The target is lipoprotein LppC from Fundidesulfovibrio: MKGFARAAFLAALFLFLAGAEARASALSVSSPAFKDGERMPRQSGCEGGDRSPPLQVVGVPGEAKSLAILMTEQDSPRGQQPLWIAYNLAPTYISIAENQPRTRQLKGGGMQIALGNAKPGYTGPCPPAGVTRRYLIEVFALDSLLDLPENATKQDFLLAVEGHILVRGWITGRYKK

The starting design is a minibinder of 63 residues: MSAVEELERIIRSPYLLAMFSSEEELERFIDRKRAEAGPELERFERLAERLRAEYRERRRAAA

A model of the two together, with the target as the first chain:
């Protein structure tokens, strides 16, 4: 009873919850610089100047008030390390240009977080030499603007978006130094 | 929101709890929020222990 009920019921429950997550993932995220699951360009990593990749976003609902971006390194033994947080982007900014400036405020609107006492904005993949890691870039369409300090953490960001996500999408890249 | 209220939100939400990807990340978060607890420090410490327990159980279940 317990083994059967655990396996069957938990699998069904996760599928239903994944269904709710799938509705939140109706946002389509792509990049002209790399295909989902494929290698990110060298210029996006620490060897090529830490240039944020260009992003294309499809499916932003009309009621969206802002877009937000979270990039994390997936395969680090220290856990999922945040490399880029941008928020309060205009919901119409669906063609996000390469190489966003390393500034607190973005010219066209939006804010970036200074992760780990670094400059605000994008920090590129920099795995150990010869090691390939995965990088998840999530884009959120939100029903509000956010108010976050420059030194906010990934957790502060995730706490702030909770309950405000209209749709969410992502693209995964790989990078090897 | 107060530091105590934030911990309660995280403890109640598997989604928010999943935002911690290592015990080091969890402890850094607790340390930052402890400074904000003020007169609620004793309650904050009890909730921090509950948060640690929930995190460890989630990691064990995911293994």
């Amino acid at each position: 009873m317990k083994g059967f009920a655990r396996a069957a019921f938990l699998a069904a429950l996760f599928l239903f919850l994944a269904g709710a997550e799938a509705r939140a993932s109706a946002l389509s995220v792509s990049s002209p610089a790399f295909k989902d699951g494929e290698r990110m360009p060298r210029q996006s990593g620490c060897e090529g100047g830490d240039r944020s990749p260009p992003l294309q976003v499809v499916g932003v609902p009309g009621e969206a008030k802002s877009l937000a971006i979270l990039m994390t390194e997936q395969d680090s033994p220290r856990g999922q390390q945040p490399l880029w947080i941008a928020y309060n982007l205009a919901p119409t900014y669906i063609s996000i240009a390469e190489n966003q400036p390393r500034t607190r405020q973005l010219k066209g609107g939006g804010m970036q977080i200074a992760l780990g006492n670094a400059k605000p904005g994008y920090t590129g993949p920099c795995p150990p030499a010869g090691v390939t890691r995965r990088y998840l870039i999530e884009v959120f369409a939100l029903d509000s603007l956010l108010d976050l300090p420059e030194n906010a953490t990934k957790q502060d960001f995730l706490l702030a978006v909770e309950g405000h996500i209209l749709v969410r999408g992502w693209i995964t890249g790989r990078y090897k130094k | 929101m107060s530091a105590v209220e934030e911990l309660e939100r995280i403890i109640r939400s598997p989604y928010l709890l999943a935002m911690f990807s290592s015990e080091e990340e969890l402890e850094r978060f607790i340390d930052r929020k402890r400074a904000e607890a003020g007169p609620e420090l004793e309650r904050f410490e009890r909730l921090a222990e509950r948060l640690r327990a929930e995190y460890r159980e989630r990691r064990r279940a995911a293994a």

The site of interest on the target has a helical part, where the hydrophobic L158 and L159 lie alongside the polar Q155 and the charged K154 and D156. Loop residues T153 and E162 flank it. A second stretch of the target contributes R78 and G79 from a loop, and Q80 and Q81 from a strand.

All structures and effects on binding here are a model's predictions, presumably reasonable but never measured. Each round alters the running best, which at first is the starting design, and every change is made to the binder.

What is the binding verdict on E40D? Unfavorable: predicted binding is weaker. This shortens a side chain in a binder loop while keeping its negative charge. Neither version can be placed reliably on the target, so no contacts explain the drop, and the starting design stays.

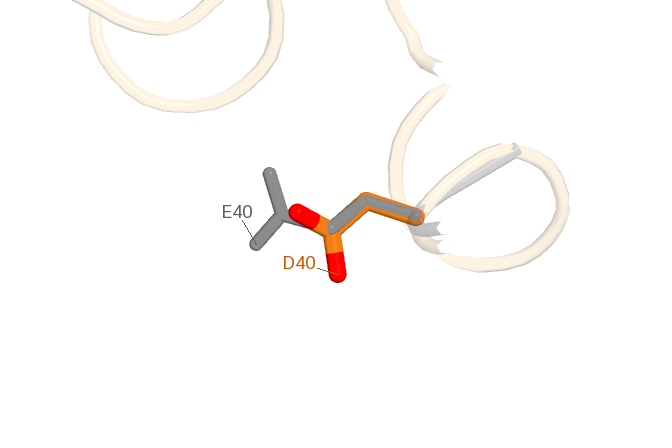
E40D, with the old binder laid onto the new pose, the old side chain gray and the new one orange; target residues, blue in close-ups, are too distant to draw here. In every panel, a dashed line is a polar contact in that particular model; the description keeps to bonds found in a majority of the models.

Does L16K bind the target better or worse than the running best? Worse, the model predicts. A hydrophobic residue in the binder's second helix becomes positively charged. With no trustworthy pose before or after, the cause is unknown. L16 stays.

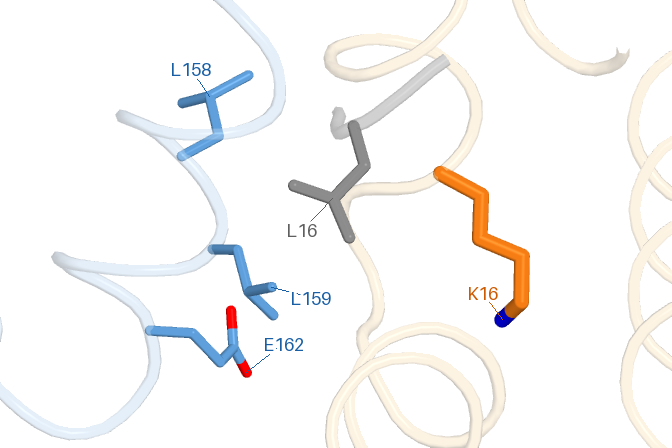
L16K, shown with target residues L158, L159 and E162.

Should E25K be considered a downgrade? Yes, a predicted downgrade. It reverses a charge in the binder's third helix, but the binder still has no settled position from which to read contacts. The change is dropped.

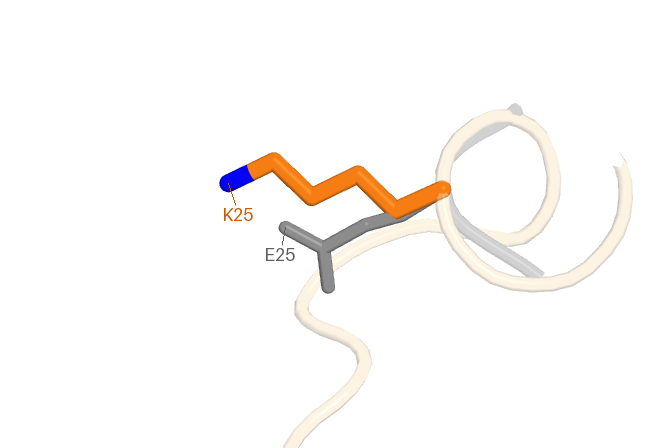
E25K, with the old binder laid onto the new pose and no target residue near enough to draw.

Would R9F tighten or loosen the grip on the target? It is expected to loosen it. An aromatic ring replaces a charged side chain in the binder's first helix. Placement remains too uncertain to suggest why this hurts, and the starting design is still the running best.

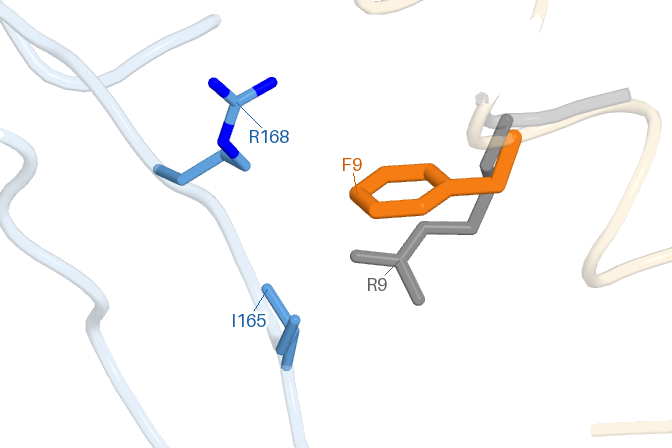
R9F with target I165 and R168, the old binder laid onto the new pose.

What is the verdict on M19I? Favorable: stronger predicted binding. The binder, previously unplaced, now takes a definite pose. Its I19, in the second helix, makes a backbone hydrogen bond to target Q155 and rests against Q155 and L159. Isoleucine is branched and less flexible than methionine, so it may offer this patch a better-defined hydrophobic surface. M19I is carried forward.

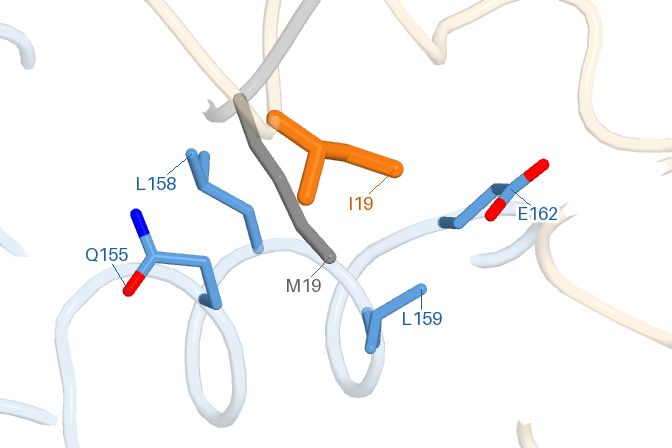
M19I, shown with target Q155, L158, L159 and E162.

Does E6M bind better or worse than this new running best? Worse; computed binding drops. Binder E6, in the first helix, lies near target D156, so removing its negative charge might seem helpful. Yet the variant loses its reliable pose, a result the contacts do not explain. E6 stays.

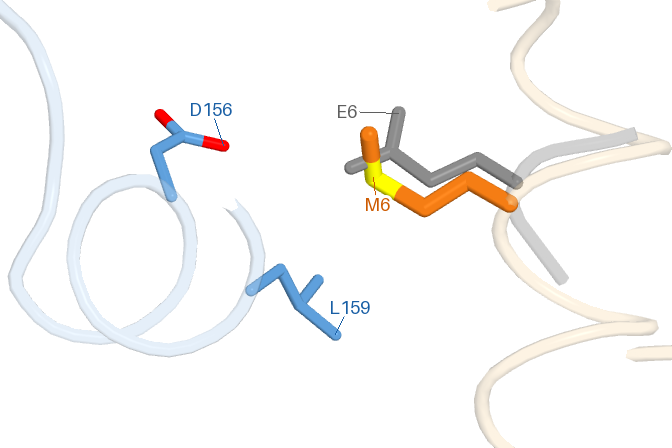
E6M, shown with target D156 and L159.

Is R32M a step down from the running best? Yes, a large one in the prediction. From the third helix, binder R32 forms a salt bridge with target D156 and a hydrogen bond to T153. Methionine has neither the charge nor the hydrogen-bond donors, which probably explains why the pose becomes uncertain. R32 is kept.

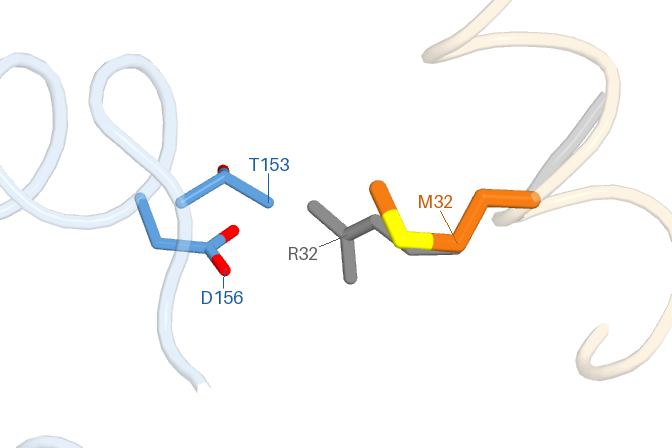
R32M with target T153 and D156, the variant laid onto the earlier design's pose.

Would R9I tighten or loosen the grip? Loosen it greatly, according to the model. Binder R9 donates a hydrogen bond to the backbone of target L159, whereas the variant has no dependable placement. A long side chain with arginine's polar tip seems to suit this spot, and isoleucine cannot make that bond. R9 remains.

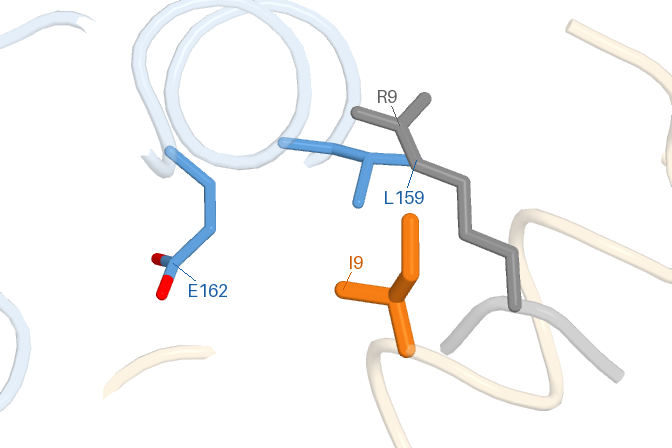
R9I, shown with target L159 and E162.

How does the verdict fall on I10N? Unfavorable: modelled binding weakens. Binder I10, in the first helix, nestles against target L159. Polar asparagine is likely a poor partner for that leucine, and the binder no longer docks convincingly. I10 is retained.

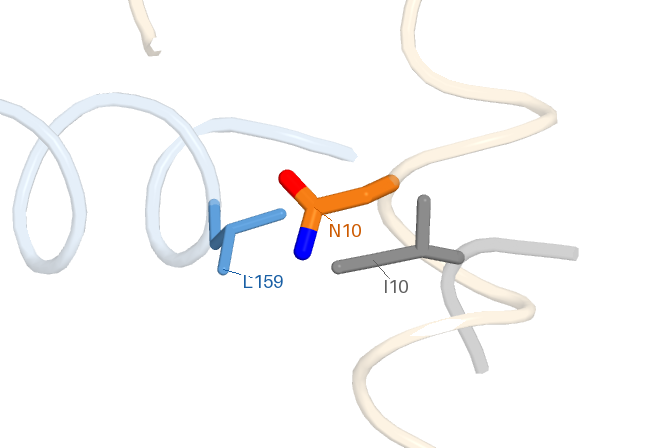
I10N, shown with target L159.

Does Y15R bind better or worse than the running best? Better; predicted binding improves. In the second helix, binder Y15 lies against target E162, while the new R15 comes close to target R168, another positive charge. That pairing does not explain a gain. Attraction to the acidic E162 may contribute, though no salt bridge from R15 appears in this structure. Y15R is carried forward.

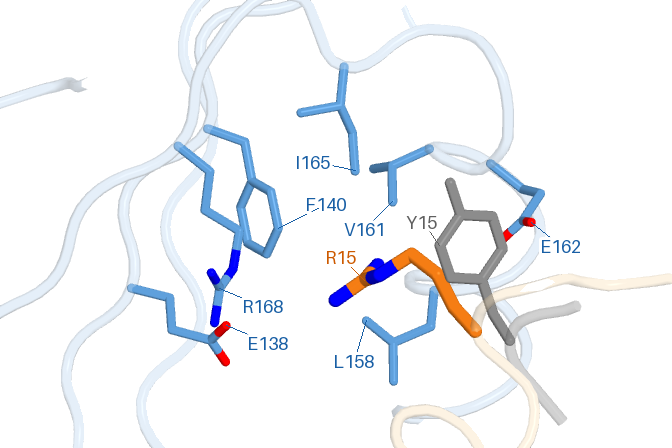
Y15R, shown with target E138, F140, L158, V161, E162, I165 and R168.

Should R15V count as a downgrade? Yes, a severe predicted downgrade. Valine removes the like-charge pairing with target R168, but the binder's position becomes unclear. Whatever that repulsion costs, a short hydrophobic side chain apparently gives up more, perhaps the reach to target E162. R15 stays.

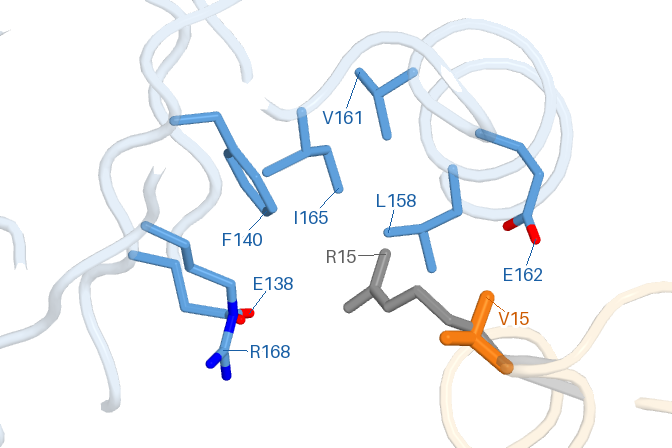
R15V with target residues including L158, E162 and R168, the variant laid onto the earlier design's pose.

Would E6M, now made with R15 in place, tighten or loosen the grip? Tighten it, the model predicts. Binder M6 keeps the contact that E6 has with target L159 and sheds the repulsion from D156. Elsewhere, binder L16 gains contact with target E162, binder S22 bonds to the backbone of target R78, and binder K33 forms a salt bridge with target D156. Binder R9 and S13 lose hydrogen bonds to E162, and binder R15 is no longer close to target R168.

E6M is carried forward. Since the same change hurts before Y15R, charge relief alone cannot be the explanation: its value seems to depend on the rest of the interface.

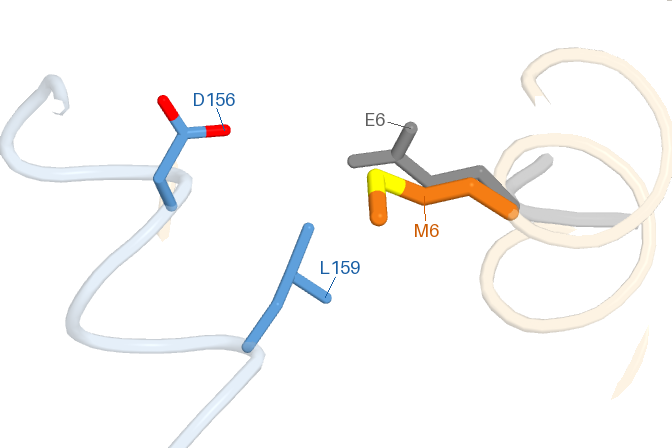
E6M in the binder carrying R15, shown with target D156 and L159.

What is the binding verdict on E25Q? Strongly unfavorable: predicted binding is much weaker. Binder E25 makes a salt bridge with target K154 and a hydrogen bond to Q155. Glutamine has nearly the same shape but is neutral, and with it no clear pose emerges. The negative charge thus appears important, and E25 is kept.

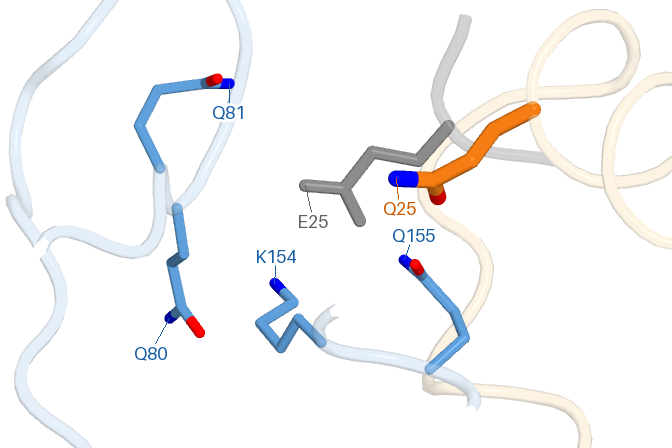
E25Q, shown with target Q80, Q81, K154 and Q155.

Does a variant combining R9K, R15N, S21N and R28V bind better or worse? Far worse, by the computed result. Binder K9 touches target L159 but lacks arginine's bond to its backbone. Binder N15 lies against target E162 and hydrogen bonds to it, replacing the salt bridge that R15 has in the running best. In a binder loop, S21 fits against target G79 and Q80 and bonds to K154 and the Q80 backbone, whereas N21 touches and bonds to Q80 alone. Binder V28 removes a positive charge near target R78 and only grazes that residue.

The pose also moves. Binder S13 regains its bond to target E162, while binder L16 leaves E162 and binder S22 and E24 lose their hold on target R78. No single change can be blamed, and none is kept.

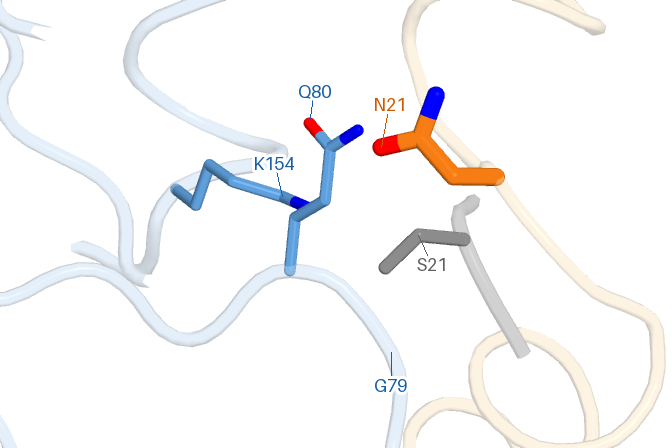
S21N, shown with target G79, Q80 and K154.

Is E25D a downgrade from the running best? Yes, the predicted loss is large. Aspartate keeps the charge but is one carbon shorter, and the binder cannot be placed with confidence. Taken with E25Q, this suggests that engaging target K154 and Q155 needs both glutamate's charge and its length. E25 stays.

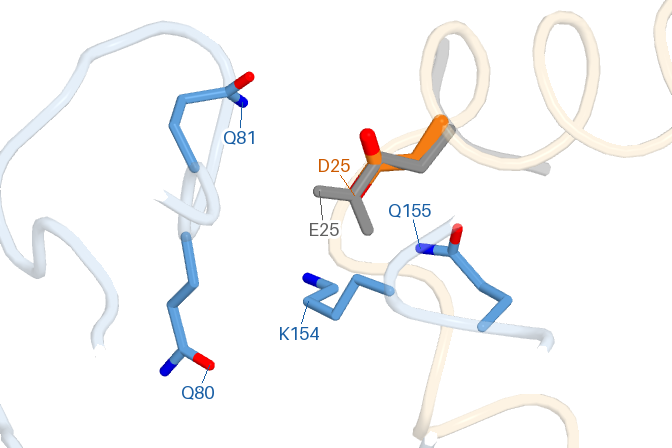
E25D, shown with target Q80, Q81, K154 and Q155.

Would R15L tighten or loosen the grip? It is expected to loosen it sharply. Binder L15 still touches target E162 but cannot form arginine's salt bridge. The binder shifts, and its R9 pairs with E162 instead, while its L16, F29 and K33 lose their contacts with target E162, L159 and D156, respectively. R15 may help hold the whole interface in register, and it is retained.

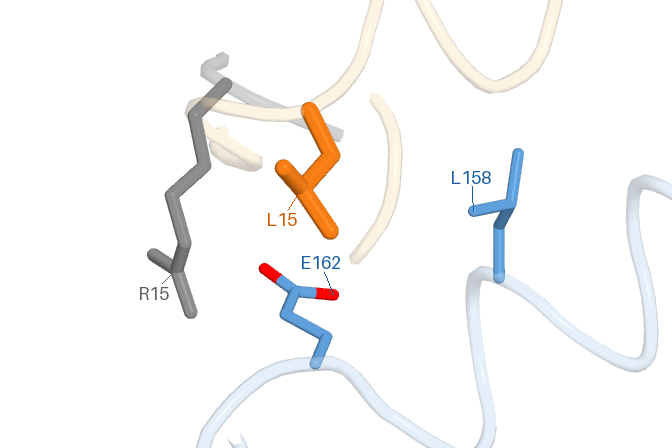
R15L with target L158 and E162, the old binder laid onto the new pose.

What is the verdict on M6I, I11L, K33L and R59E together? Favorable: stronger predicted binding. Binder I6 only brushes target L159, where M6 sits firmly against it, and binder L33 gives up the salt bridge to target D156. Binder positions 11, in the first helix, and 59, in the fourth, have no consistent target contact before or after. The contacts do not explain the gain. An effect on the binder's own fold is possible, but no one change can take the credit. All four are carried forward.

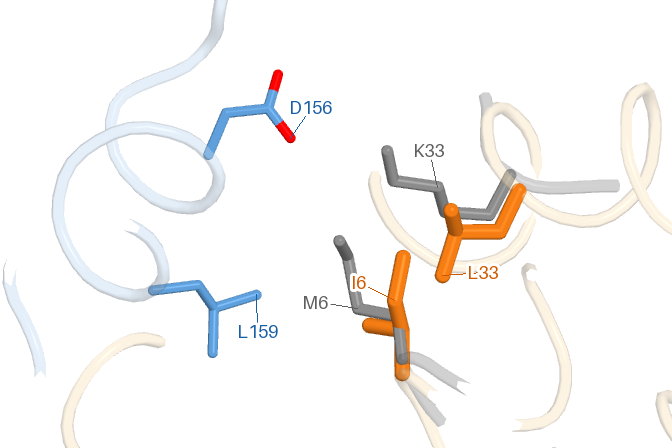
M6I and K33L, shown with target D156 and L159.

That variant is the best design overall: MSAVEILERILRSPRLLAIFSSEEELERFIDRLRAEAGPELERFERLAERLRAEYRERERAAA

It differs from the start by E6I, I11L, Y15R, M19I, K33L and R59E. It is predicted to bind far better than the starting design, and its interface is modelled with confidence.

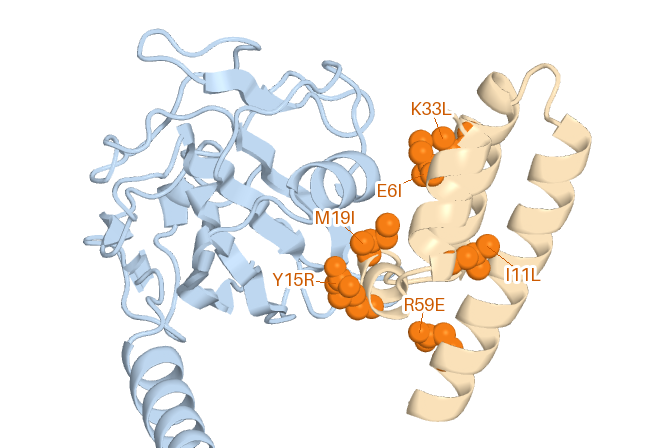
The final complex, with the target pale blue, the binder pale orange and side chains that differ from the start as orange spheres.

Against this target, the predictions favor a hydrophobic center surrounded by well-matched polar groups. Binder I19 covers target Q155, L158 and L159, with binder I10 against L159, F20 against Q155 and F29 against both. Isoleucine is preferred to methionine at position 19 and to asparagine at position 10.

Around that center, they favor long charged side chains on the binder: E25 for target K154 and Q155, R32 for target D156 and T153, R15 for target E162, and R9 for the backbone of target L159. Binder L16 also rests on E162. Binder S21, S22 and E24 engage the target stretch from R78 to Q80, although none is tested alone.

The predictions argue against hydrophobic replacements for the binder's arginines at 9, 15 and 32, and against shortening or neutralizing E25. They favor a hydrophobic residue at binder position 6 only in designs that already carry R15, so removing a like-charge pair is no guarantee of a predicted gain.